Researcher: A phenylalanine on one strand of the target lies at the centre of this site, with binder side chains gathered around it. The target is an RNase H family protein from Lactobacillaceae, and the binder is a 63-residue minibinder.

Target sequence: MIKLYTDAGINTNQNIAAISYYIDDNENQYEHSENVKSESNHYLEFLALKKALEYLKDKHSNDILLIFTDSKILYDSINKNYAKSFQNILDEIMALLKDYPDYFIKEIRDKQNNHAHMLVHKQIYSKYK

Starting binder: QNPYAPGNVDGLFEAMQRIMRRHGPTSPITLEVLRFVLDNMEPDLARELMRRVEAFRRELLAQ

The two are predicted to dock like this:
């Protein structure tokens, strides 16, 4: 069983954007963050999940996947399989999720996403420094 | 439609049946997924899913 936490953020004053993901598969933890092209904060939330699923495709598939996001638009878009402005990246995400017959997503509060949130902040800060 | 959307009791129950068959109706994995799913549902729908899951658990344990 894989627990996946994702986050994204942008420092609008410095125009520095990053995504992160944190993965707990009950044996090991993996964390990642990277700077990305500045986009809308909503798009970056989709991008964070897409990159996490691309990583998992190369390592783990066919397991139970529990996805945690603090993005309501990402959560709603996946549950509806519809995104007015983000349909193209949603389609890529849904294609990646086909490898997980048992995936589930939950909307969580920022406080519950602290690990992924701190990875984004650290990533943005490191570039600015 | 996402078959695992929190409003789709039929889809969620089918997923729980697969998980219960693969991991057992009372395994830690099964119980954690069930908690995750129920916490994400409207109360009336959560009660309906739980009723179906309990009935199916009894069927599996009677085999």

How do they meet?

Modeller: The structures and the effect of every mutation are inferred from computed predictions, not measured. That phenylalanine is the target's F104. The binder's first two helices cover it and its neighbours, while the binder's opening loop reaches the target's N79 and Y103.

Researcher: What does A5L/I19T do to the strength of the complex?

Modeller: It is predicted to weaken it greatly. Loop position 5 still meets the target's N79, but in helix 1, threonine keeps the target's I64 and loses D102 and F104. A smaller, polar side chain probably covers this patch poorly, though A5L may share the blame.

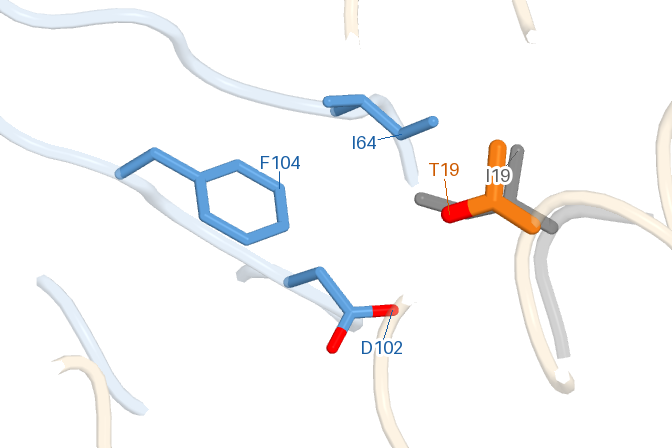
I19T beside the target's I64, D102 and F104, with the old side chain gray, the new one orange and target residues blue. These views use one predicted model apiece and draw its polar contacts as dashes; the text goes by what most predictions agree on, which may be fewer bonds.

Researcher: Does V33A/R35Q, in helix 2, undermine what the working design does well?

Modeller: No, it keeps pace in the predictions, without replacing the starting sequence. Alanine gives up valine's contacts with the target's I64 and F104 and only grazes M1. Neither residue at position 35 engages the target consistently.

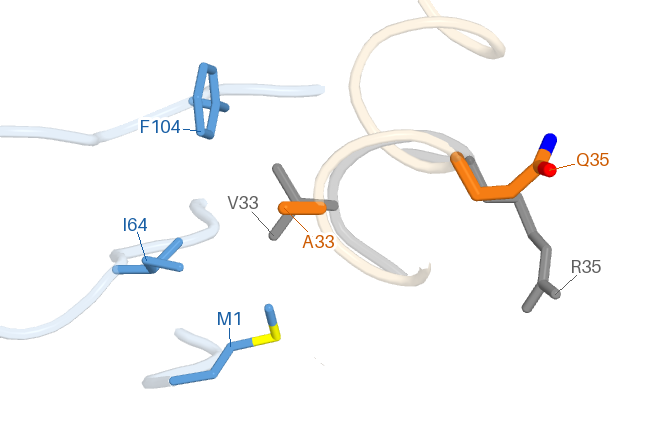
V33A/R35Q, with the target's M1, I64 and F104.

Researcher: Is binding enhanced by V33A alone?

Modeller: No, predicted binding is essentially unaltered, and valine stays. The same contacts disappear, so they seem dispensable, perhaps because other binder residues also cover the target's I64 and F104.

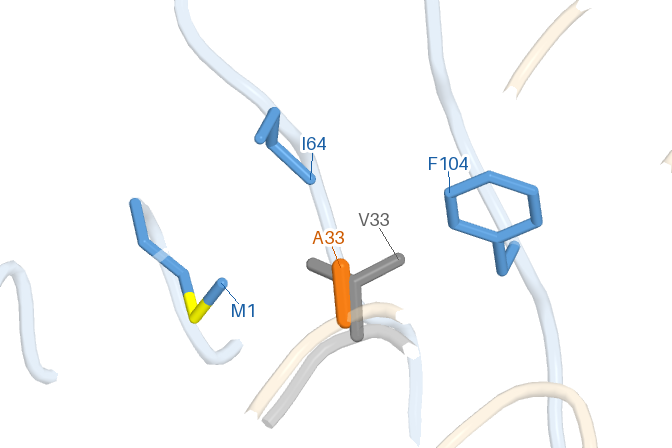
V33A, with the target's M1, I64 and F104.

Researcher: What does A15L do to the complex?

Modeller: It weakens it sharply, according to the model. The helix 1 alanine rests against the target's F104, and with leucine no reliable binding arrangement emerges. There may be room for little more than a methyl group.

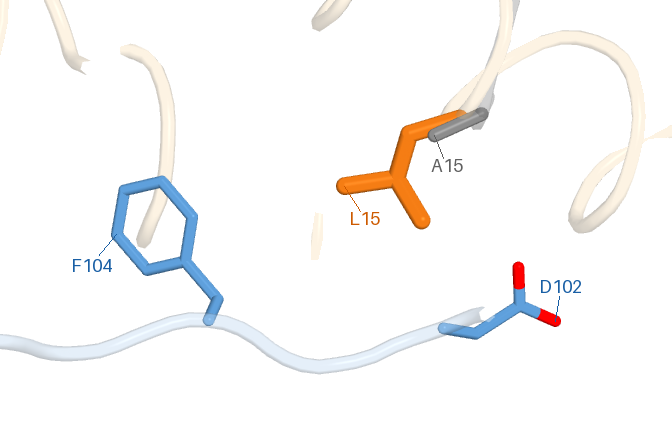
A15L, with the target's D102 and F104.

Researcher: Does A15F undermine the working design?

Modeller: Yes, predicted binding suffers badly, and again the binder cannot be placed with confidence. Aromatic rings can stack, but this one probably just crowds the target's F104.

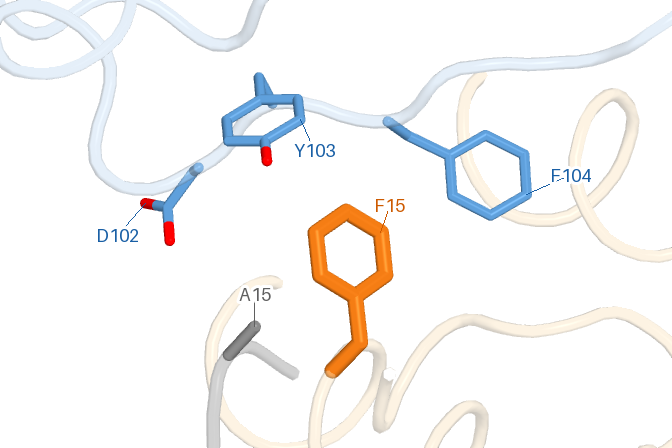
A15F, with the target's D102, Y103 and F104.

Researcher: Does Q1L/E32L enhance binding?

Modeller: No, it is expected to diminish it. The binder's first residue only brushes the target either way. In helix 2, leucine keeps glutamate's contact with the target's M1 but cannot form its salt bridge to K3. That is the likelier cause, though the mutations come together.

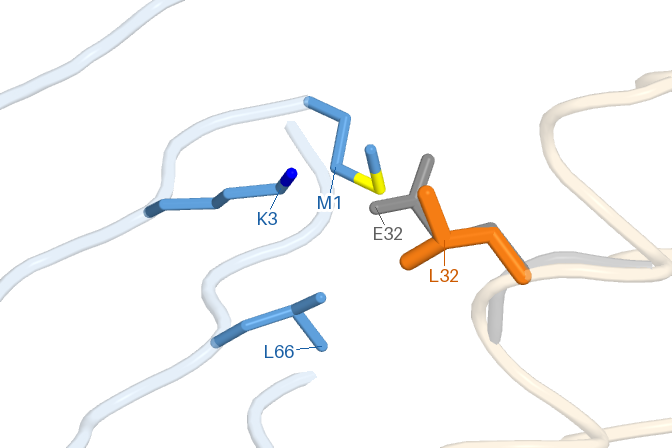
E32L, with the target's M1, K3 and L66.

Researcher: What happens to the strength of the complex with Y4F/M50R?

Modeller: The computed complex is stronger, and this becomes the working design. Loop residue 4 loses its hydrogen bond to the backbone of the target's P101, but the ring still lies along P101 through F104, and the binder's P6 gains contact with the target's N79. Position 50, in helix 3, has no lasting contact before or after. This mutant cannot apportion the credit.

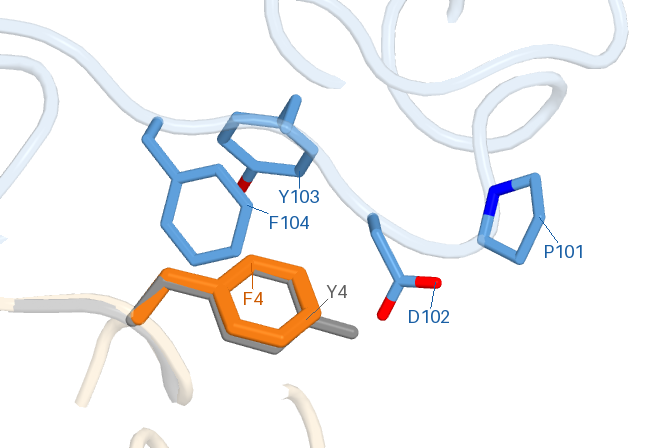
Y4F, with the target's P101, D102, Y103 and F104.

Researcher: Does N40T undermine that design?

Modeller: No, it builds on it in the predictions and is carried forward. In helix 2, asparagine hydrogen-bonds to the target's Y75 and the backbone of I105. Threonine drops both bonds and keeps only the contact with the target's K106, which the binder's D39 now joins, while P6 eases off the target's N79. Better packing around that lysine may outweigh the lost bonds.

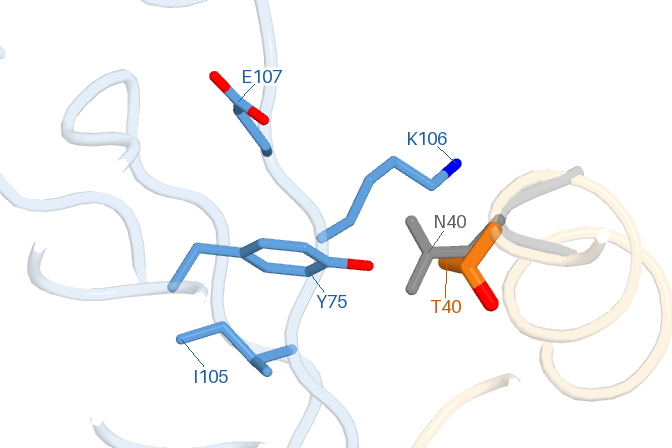
N40T, with the target's Y75, I105, K106 and E107.

Researcher: Is binding enhanced by P6K/E32L?

Modeller: No, modelled binding falls steeply. Lysine loses the loop proline's light touch on the target's Y75 and N79, and leucine again forfeits the salt bridge to K3. The binder's F4 and D39 also lose the target's P101 and K106, respectively. Both mutants carrying E32L fare worse, although losing proline's rigidity could matter here too.

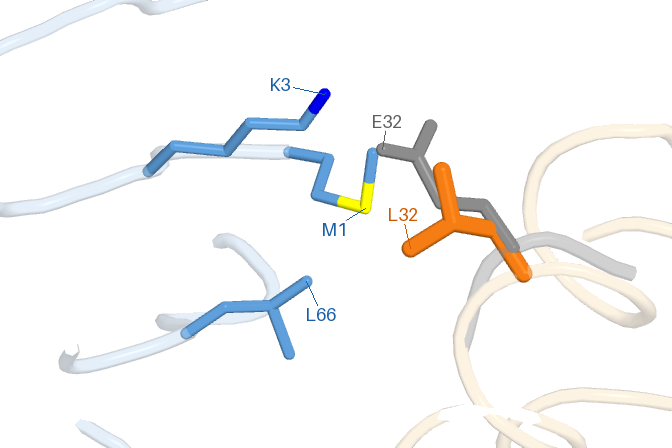
E32L, with the target's M1, K3 and L66.

Researcher: What does F36P do to the complex?

Modeller: It is predicted to weaken it severely. Phenylalanine reaches from helix 2 across the target's L66, F68, F104, I105 and K106, whereas proline merely skims L66, F68 and K106. It removes a broad hydrophobic surface and may also distort the helix.

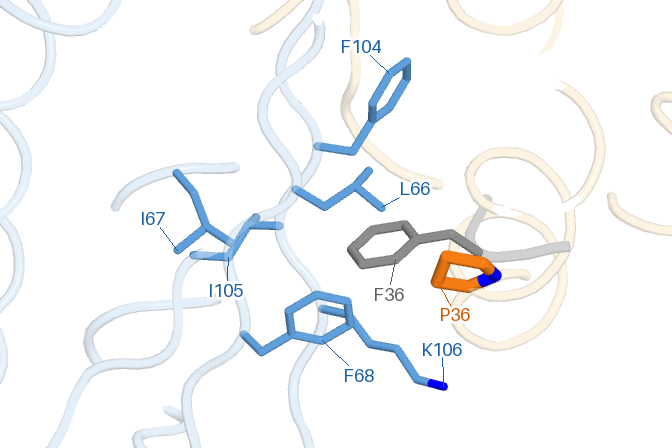
F36P, with the target's L66, I67, F68, F104, I105 and K106.

Researcher: Does Q1E/A5S/G7E, all in the opening loop, undermine the working design?

Modeller: No, it improves predicted binding, and all three mutations are kept. E1 trades a faint contact with the target's N79 for faint ones with K80 and N81. Serine meets N79 as alanine does, position 7 stays unengaged, and the binder's P6 returns to N79. Extra negative charge near the target's K80 might help, but the contacts single out no mutation.

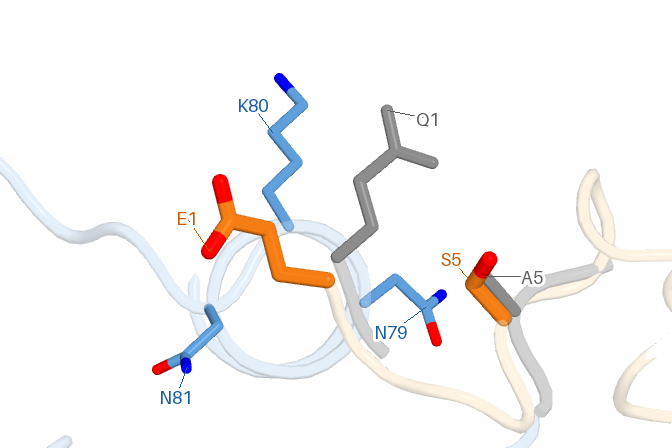
Q1E and A5S, with the target's N79, K80 and N81.

Researcher: Does E1R/V33K/F36D enhance binding?

Modeller: No, the prediction is far worse, with no dependable placement of the binder. Positions 33 and 36 normally face the target's hydrophobic patch around F104, where burying charges is likely to be costly. The charge reversal at position 1 could contribute as well.

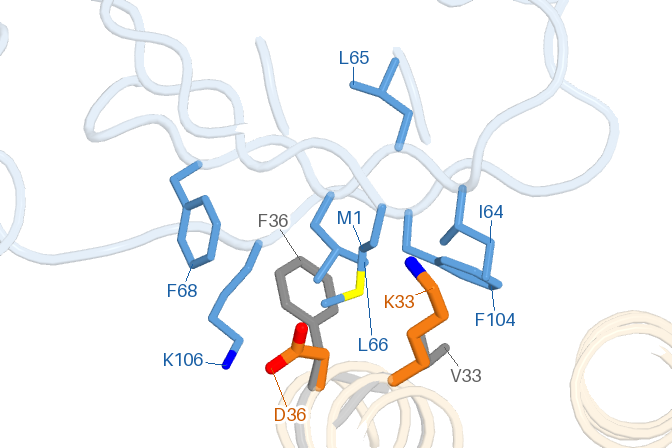
F36D and V33K laid onto the earlier design's pose, with the target's M1, I64, L65, L66, F68, F104 and K106.

Researcher: How does R22N/F36W affect the strength of the complex?

Modeller: The modelled complex is much weaker. In helix 1, asparagine loses arginine's hydrogen bond to the backbone of the target's N62. Tryptophan retains the target's F68 and K106 but misses L66, F104 and I105, suggesting that the larger ring seats poorly. Either change could be responsible.

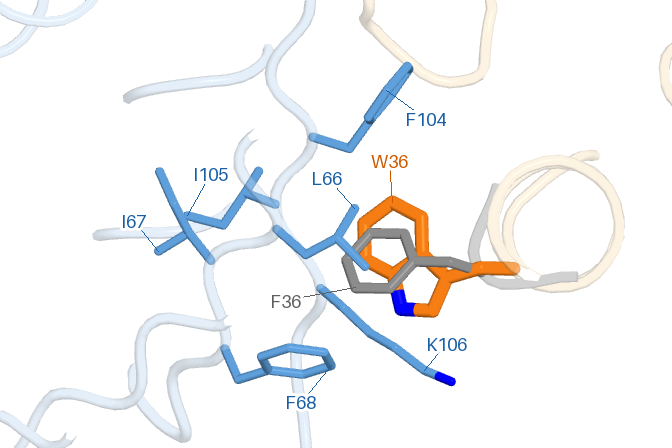
F36W, with the target's L66, I67, F68, F104, I105 and K106.

Researcher: Does I19M/F36L undermine the working design?

Modeller: Yes, heavily, in the predictions. Methionine keeps the target's I64 and F104 but loses D102, and leucine reaches only F68 and K106. Both are hydrophobic, so shape seems to matter too, though their effects cannot be separated.

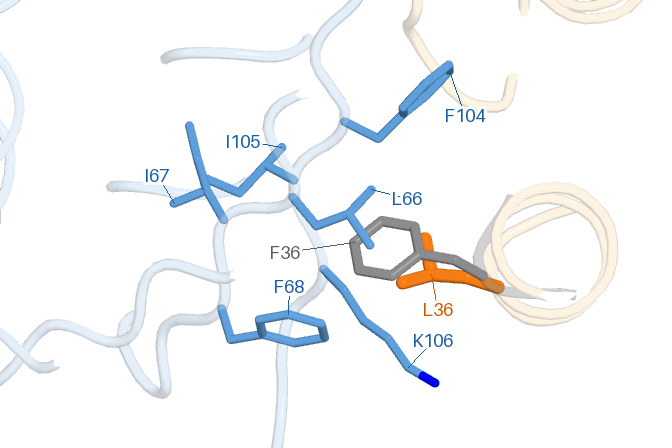
F36L, with the target's L66, I67, F68, F104, I105 and K106.

Researcher: Is binding enhanced by V33W?

Modeller: No, computed binding is greatly diminished. Tryptophan adds the target's M1 and L66 to valine's contacts, but the binder's F4 and A15 both come away from the target's F104. Since alanine is tolerated here, excess bulk probably pushes the partners out of alignment.

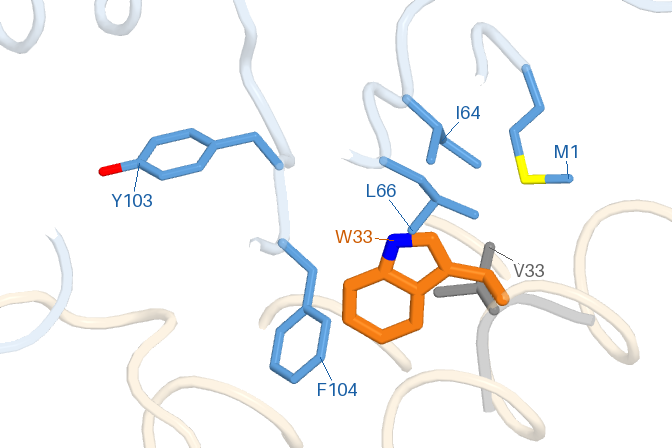
V33W, with the target's M1, I64, L66, Y103 and F104.

Researcher: What does R18K/F36W do to the complex?

Modeller: It is expected to weaken it greatly, and no convincing bound arrangement appears. In helix 1, R18 forms a salt bridge with the target's D102. Lysine keeps the charge with a shorter reach, but F36W also features in another poor mutant, so lysine's own effect is unknown.

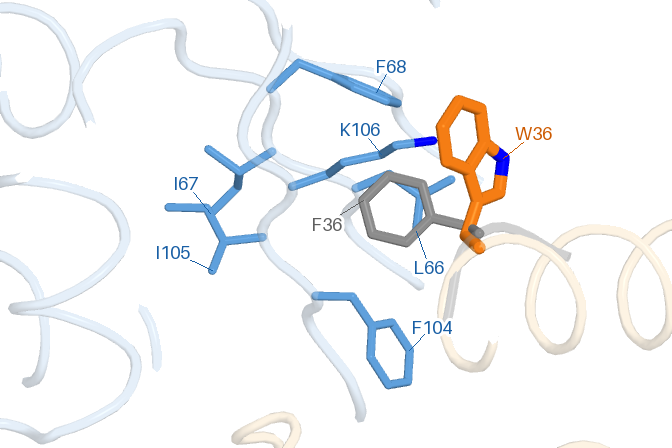
F36W, with the target's L66, I67, F68, F104, I105 and K106.

Researcher: Does F4Y undermine the working design?

Modeller: Yes, predicted binding declines. Tyrosine restores the hydrogen bond to the backbone of the target's P101 but loses D102, and the binder's N2 stops packing against the target's Y103. The hydroxyl may pull the loop into a poorer fit. This isolates position 4 and favors phenylalanine in this background.

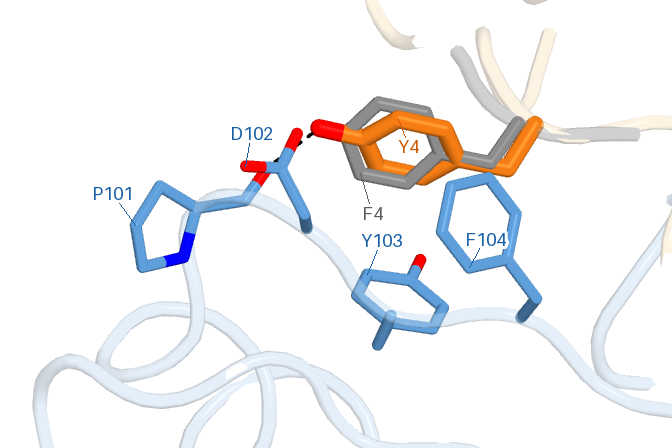
F4Y, with the target's P101, D102, Y103 and F104.

Researcher: Which design comes out best overall?

Modeller: The one carrying Q1E/Y4F/A5S/G7E/N40T/M50R. Its interface is confidently modelled, and it is predicted to bind far better than the start.

Final binder: ENPFSPENVDGLFEAMQRIMRRHGPTSPITLEVLRFVLDTMEPDLARELRRRVEAFRRELLAQ

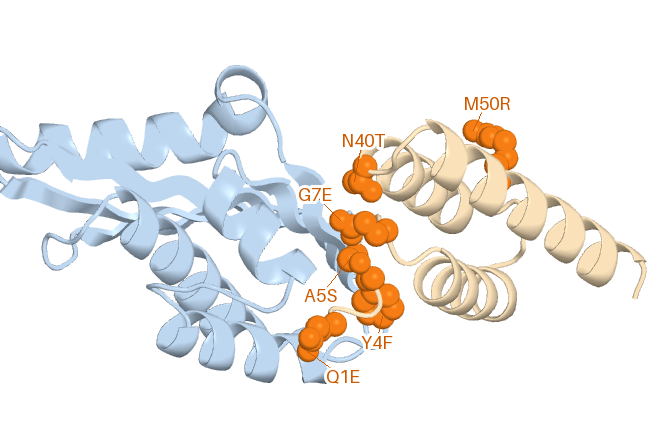
The final complex, with the target pale blue, the binder pale orange and side chains that differ from the start as orange spheres.

Researcher: So what does this target want from a binder?

Modeller: The predictions favor a close hydrophobic fit around the target's F104. On the binder, that means phenylalanine at 36 and 4, a small alanine at 15, and valine or alanine at 33, with L12, I19 and V37 completing the cover. The case for I19 rests only on combined mutations.

Around that core, the favored design pairs the binder's E32, R18 and D39 with the target's K3, D102 and K106, although none is tested alone. Threonine is preferred to asparagine at binder position 40, and the opening loop stays against the target's N79 and Y103.

The predictions argue against bulk at binder positions 15 and 33, replacing F36, putting charges on the hydrophobic patch and, less directly, losing the acid at 32. They also caution against chasing hydrogen bonds, since at positions 4 and 40 the side chain that gives them up fares better.